The target, a bacterial DUF3768 domain-containing protein: MHDTTDLSCARQRTERIALLNDAARQGRDRTARIVMTSGLLAEFSGDTVADSMMAQARLMAALRHCTFAPDSPERDFASMDVDGIKVLMKIDYFDTELAFGSEDPANPAMTRRVITLMRPADY

The starting design, an 87-residue minibinder: NISEERLKKFREIMAKLAKNPSLKAIKKLFIENGLLTEEEAKEEVEEDEEEMDWVYVTKDGGEPTEEEKEGAIPAPALNLLYRVFEQ

Here is the predicted structure of the unmutated complex.
Amino acid sequence: MHDTTDLSCARQRTERIALLNDAARQGRDRTARIVMTSGLLAEFSGDTVADSMMAQARLMAALRHCTFAPDSPERDFASMDVDGIKVLMKIDYFDTELAFGSEDPANPAMTRRVITLMRPADY
Amino acid sequence: NISEERLKKFREIMAKLAKNPSLKAIKKLFIENGLLTEEEAKEEVEEDEEEMDWVYVTKDGGEPTEEEKEGAIPAPALNLLYRVFEQ
Repeated sequence: MHDTTDLSCARQRTERIALLNDAARQGRDRTARIVMTSGLLAEFSGDTVADSMMAQARLMAALRHCTFAPDSPERDFASMDVDGIKVLMKIDYFDTELAFGSEDPANPAMTRRVITLMRPADY
Repeated sequence: NISEERLKKFREIMAKLAKNPSLKAIKKLFIENGLLTEEEAKEEVEEDEEEMDWVYVTKDGGEPTEEEKEGAIPAPALNLLYRVFEQ
């Protein structure tokens, strides 16, 4: 077993997970579920359904364009500011039935991602 | 001026939509109401993944209830909305 091969494999796995997370948050993973907390939307939303849809649209744009600190090498957690409101994004890895955690987040055939947008108070 | 008129039309359209509108239904209504051209509708990436890209709103971020699923909005529809109303 080569030391260089071991480091390369671990780095490759981490980046594979990160690329799958990128795909999910950018709308390229049709099995991903995207969830927003009602408390988060209450920070944005006016009184109408249309206002709620606009807030969700702005949050989805922030999700697609969010950036990550170096301490999130899987790109599965971020803090962002949307219209002056602090928003947390977290990606969780479940099995395909959404019953238990995924046995291998680097394997999309075994994994369903759930992306949650929330207030810090909701975390 | 124009964005205020478009927002007013958007709110009128939203009052008419079913709880779970498809992306095609939203595009059709936007075109019919002058909010979107057919060329702009083609620019949005459109895959045959209609039902798997829903965005849910839940009380605590957990599993959506049946009521919460009825209010879900397709992610491509939200992306289209953002494009229409951002400059």

The site combined a target helix with a neighbouring strand. The helix offered a mostly nonpolar face, including A50, M53, M54, A57 and M60, which the binder covered with its helices 1 and 5. Binder strand 1 ran alongside the target strand, making backbone hydrogen bonds to target I34, M36 and S38. All structures and binding outcomes here were computed rather than measured.

Each variant was made from the running best, initially the starting design, and an edit was carried forward only if it improved predicted binding.

E49N replaced a binder loop glutamate that had no steady contact with the target. The predicted affinity about equalled that of the running best. The asparagine found no lasting partner either, so the lost charge probably mattered little to the interface.

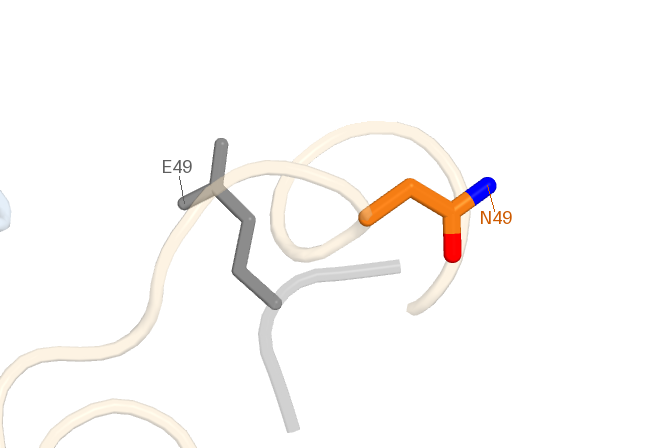
E49N, with the old binder laid onto the new pose, the old side chain gray and the new one orange; target residues, blue in close-ups, are too distant to appear here. These views use one predicted model apiece and draw its polar contacts as dashes; some don't hold up in repeat predictions, and the text doesn't count them.

L78F enlarged a leucine in binder helix 5 that rested against target Q56, A57 and M60. The modelled interaction suffered. Phenylalanine kept those neighbours, but binder L81 lost target M53 and M54, and binder Y82 lost target A57. The bulky ring may have propped the helices apart.

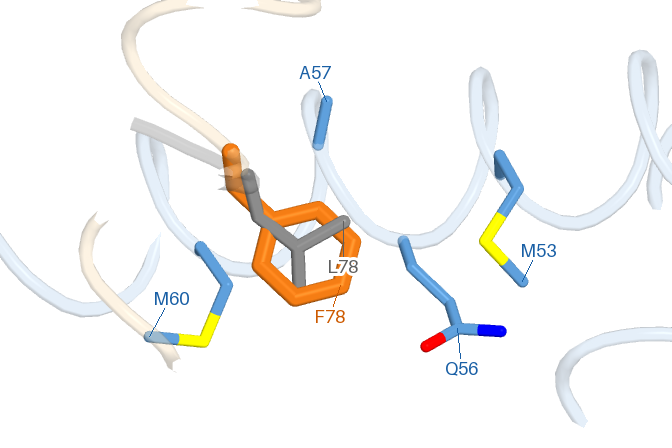
L78F with target M53, Q56, A57 and M60.

M14K put a charge into binder helix 1, where methionine touched target A50 and M53. In sum, predicted binding moved in neither direction. Lysine gave up A50 but retained M53, perhaps because its long hydrocarbon stem could partly stand in for methionine.

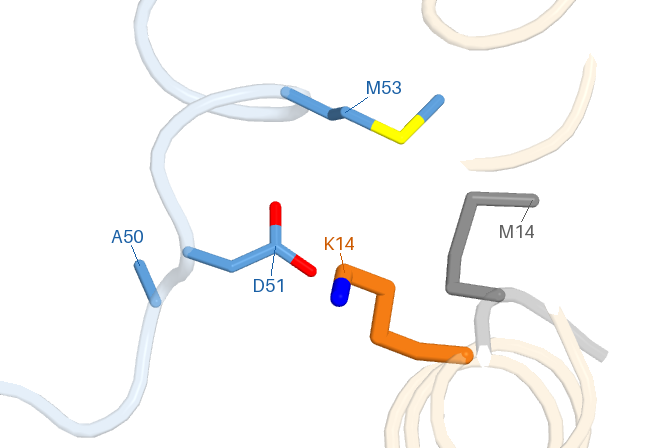
M14K with target A50, D51 and M53.

V57F placed an aromatic ring on binder strand 1, where valine met target S38 and L41. With this edit, the design ranked below the running best in predicted binding. Phenylalanine kept L41, lost S38 and reached target M36 and Q56, while binder K69 came near the like-charged target R33. Crowding or repulsion may have outweighed the wider reach.

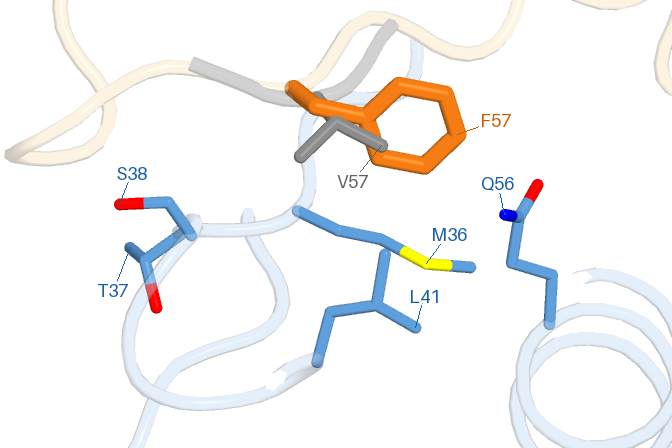
V57F with target M36, T37, S38, L41 and Q56.

D53Q exchanged a binder loop aspartate, which only grazed target G27, D29 and R30, for a longer, neutral residue. This variant was predicted to be a better binder than the running best, and the edit was carried forward. Glutamine settled against those same residues and hydrogen-bonded to the backbone of target A24 and D29. Binder F10 also gained contact with target M54. The likely advantage was an amide that could reach the backbone and, unlike a carboxylate, donate hydrogen bonds as well as accept them. Removing a negative charge near target D29 may also have helped.

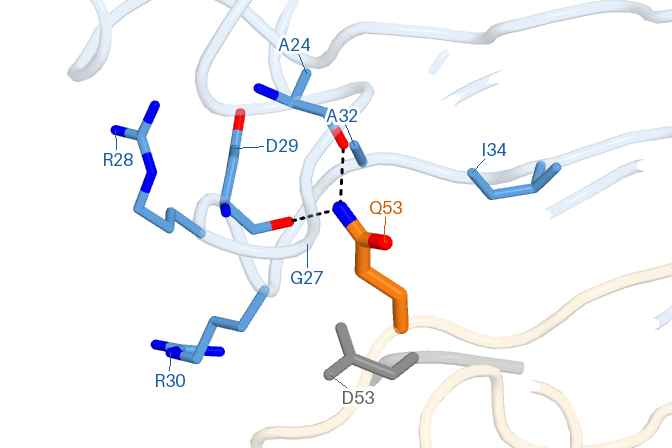
D53Q with target A24, G27, R28, D29, R30, A32 and I34.

F85L trimmed a residue in binder helix 5 that leaned on target M54. If tested, the variant would be expected to come out level with the running best. Leucine still touched M54, which lost contact with binder L81 and E86 but gained binder L7. A smaller nonpolar side chain apparently sufficed.

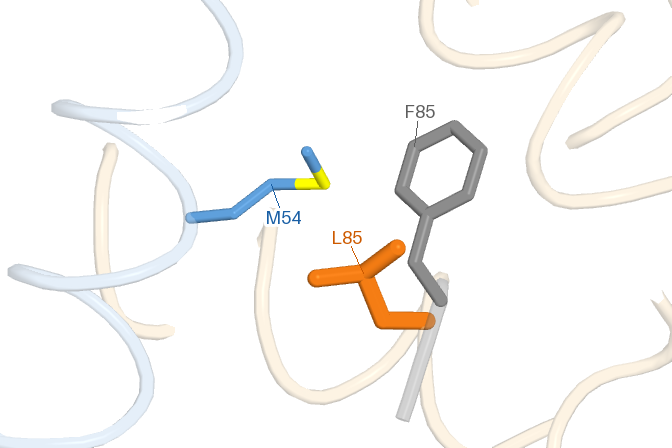
F85L with target M54.

E50L made a binder loop position nonpolar, removing a glutamate that brushed target R30. The computed affinity roughly matched that of the running best. Leucine lay against target G27, binder E51 gained a backbone hydrogen bond to G27 and contact with target R28, and binder R11 reached target M53. However, R11 lost its salt bridge to target D51, and binder F10 lost target A50 and M54. The gains and losses may have cancelled.

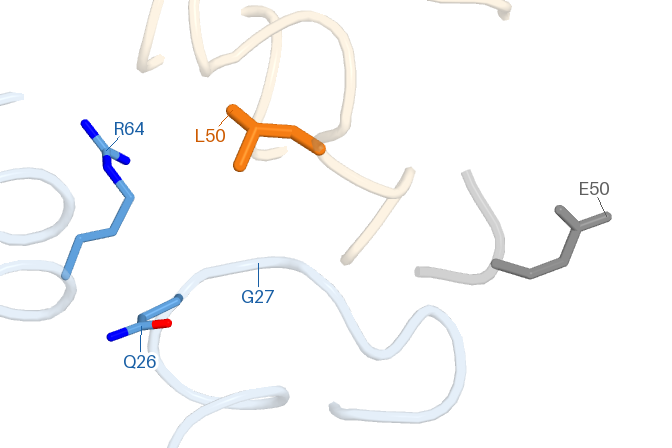
E50L, with the old binder laid onto the new pose, beside target Q26, G27 and R64.

K59R swapped one positive residue for another in a binder loop, where lysine had only glancing contact with target T37 and S38. The predicted interaction was essentially unaffected. Arginine stayed just as loosely engaged, suggesting that its extra hydrogen-bonding capacity went unused.

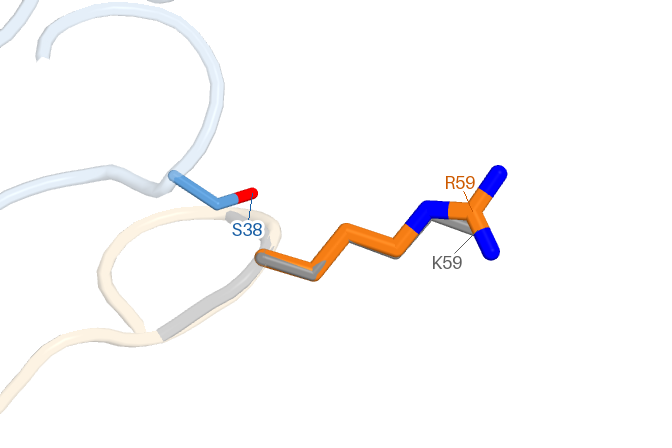
K59R with target S38.

L78I changed the shape, but not the size, of the binder helix 5 leucine, which now touched target M53, Q56, A57 and M60. The direction of predicted binding was downward. Isoleucine kept all but M53. It branches closer to the backbone than leucine and is less favourable in helices, so it probably fitted this spot less well.

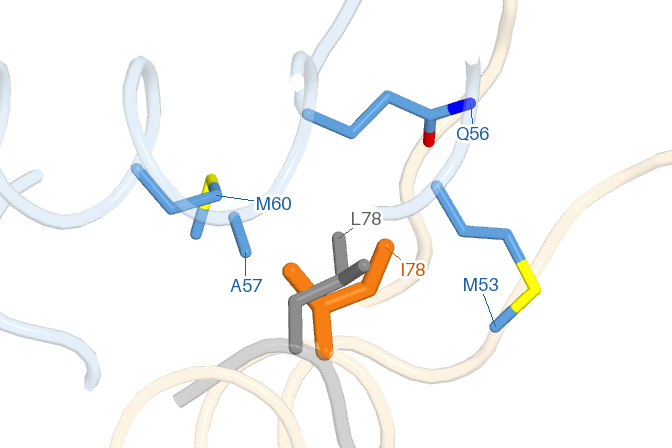
L78I with target M53, Q56, A57 and M60.

V57L modestly lengthened the binder strand 1 valine beside target S38 and L41. With this edit, the design ranked alongside the running best in modelled binding. Leucine preserved both contacts and added target M36. Taken with V57F, this suggested room for a slightly larger aliphatic side chain, though little reward for filling it, and a poorer fit for a ring.

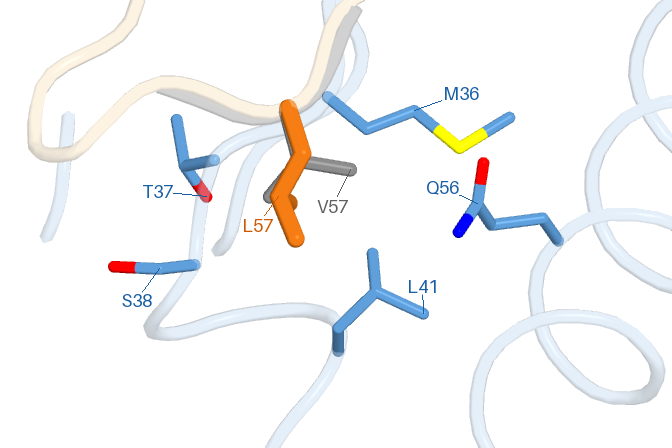
V57L with target M36, T37, S38, L41 and Q56.

E86W introduced a large aromatic residue near the end of binder helix 5. The glutamate lay against target M54 and R58, and had formed a salt bridge with R58 in the starting design. The variant was computed to be a better binder than the running best, and the edit joined D53Q. Tryptophan touched the same residues, while binder L7 gained contact with M54. Its broad ring plausibly covered the methionine and the long arginine side chain more fully, improving the packing without changing partners.

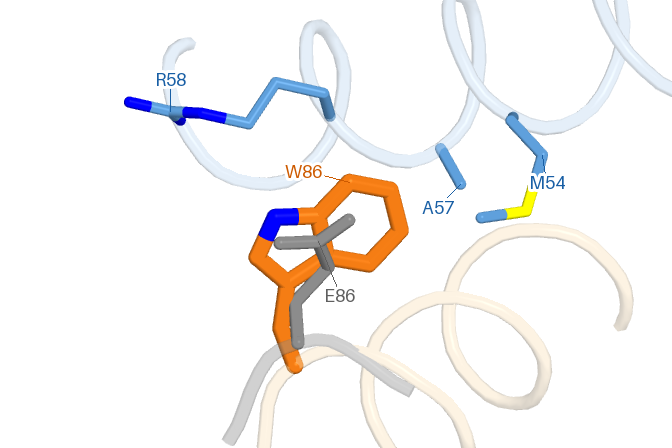
E86W with target M54, A57 and R58.

M14I put a branched residue into binder helix 1 in place of the methionine next to target A50 and M53. In a test, this variant would be expected to finish about even with the running best. Isoleucine held both contacts and added target V49. Since lysine had also been tolerated, the position seemed undemanding.

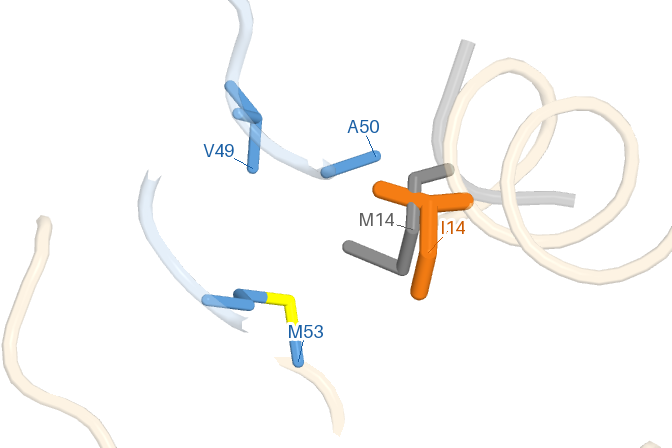
M14I with target V49, A50 and M53.

I73S replaced a binder loop isoleucine that touched target M53 with a small polar residue. The predicted affinity was about the same as that of the running best. Serine only skimmed target M53 and Q56, implying that the isoleucine contact had contributed little.

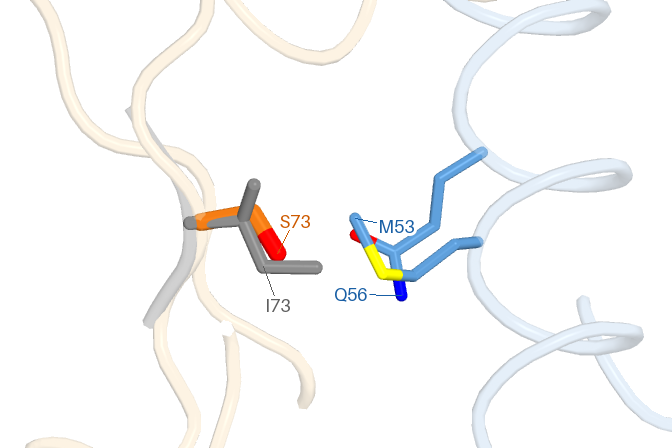
I73S with target M53 and Q56.

K59E reversed the charge of the binder loop lysine at the fringe of target T37 and S38. The modelled interaction showed no real change. Glutamate made the same faint contacts. With lysine, arginine and glutamate all faring alike, charge here appeared unimportant.

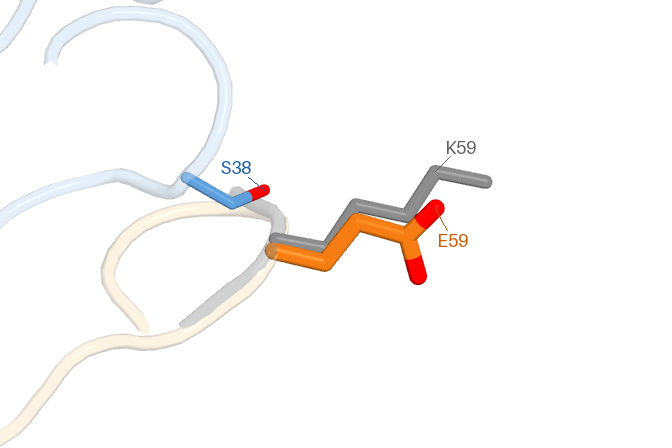
K59E with target S38.

I26M placed a more flexible side chain in binder helix 2, where isoleucine scarcely reached target M53. Predicted binding moved upward, and the edit was kept along with D53Q and E86W. Methionine was just as marginally in touch with M53, so the contacts did not explain the gain.

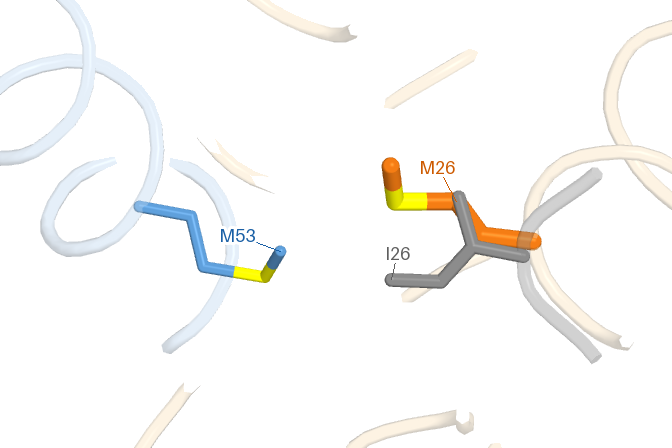
I26M with target M53.

L81R brought a long, charged residue into binder helix 5, where leucine sat among target M53, M54 and A57. With this edit, the design ranked far below the running best in predicted binding. Arginine made no stable target contact. Binder helix 1 was affected too, with F10 losing target A50 and M53, and R11 losing A50. Burying a charge without a partner is costly, and avoiding that burial probably disturbed the surrounding packing.

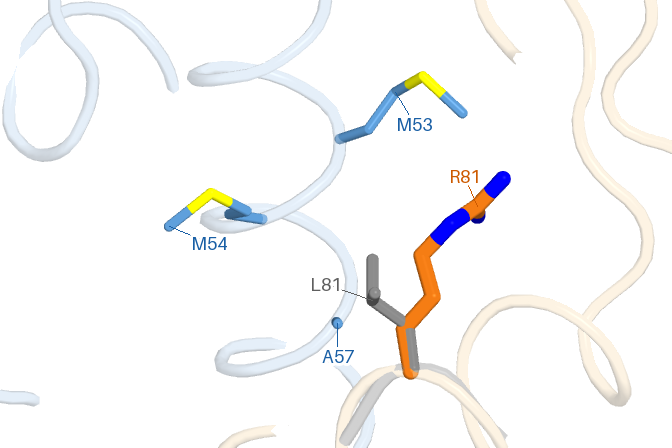
L81R with target M53, M54 and A57.

L78V shortened the binder helix 5 leucine facing target Q56, A57 and M60. The variant was predicted to be a worse binder than the running best. Valine retained those partners, but binder L81 lost target M54 and A57. Larger, smaller and differently branched replacements had all fallen short, suggesting that leucine's particular shape helped seat this helix.

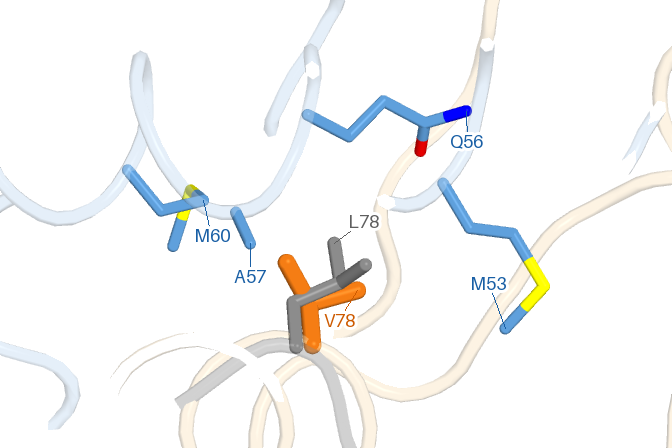
L78V with target M53, Q56, A57 and M60.

The best design overall carried D53Q, E86W and I26M. It was predicted to bind far better than the starting design, and its interface was modelled with confidence.

Its sequence: NISEERLKKFREIMAKLAKNPSLKAMKKLFIENGLLTEEEAKEEVEEDEEEMQWVYVTKDGGEPTEEEKEGAIPAPALNLLYRVFWQ

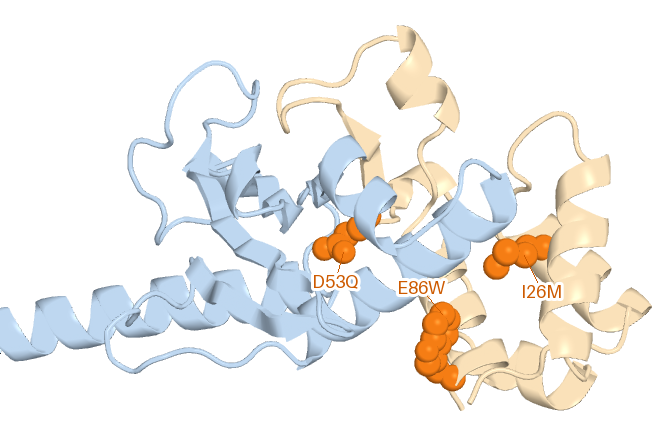
The final complex, with the target pale blue, the binder pale orange and the side chains that differ from the start shown as orange spheres.

Against this target, the predictions favoured a closely fitted nonpolar face over the helix bearing M53, M54, A57 and M60. Binder L78 and L81 appeared to carry that face: leucine outperformed phenylalanine, isoleucine and valine at position 78, and arginine at 81 was the clearest thing to avoid. Nearby, tryptophan was preferred to glutamate at binder position 86, against target M54 and R58, while either phenylalanine or leucine served at 85.

Along the target strand, the favoured design kept its backbone pairing through binder W54, Y56 and T58, and position 57 suited valine or leucine better than phenylalanine. At binder position 53, the predictions preferred a neutral glutamine able to hydrogen-bond to the target backbone over a short, acidic aspartate. They also preferred methionine to isoleucine at binder position 26, for no evident reason. Binder positions 14, 49, 50, 59 and 73 tolerated the replacements tried, with no predicted gain in binding even where contacts were added.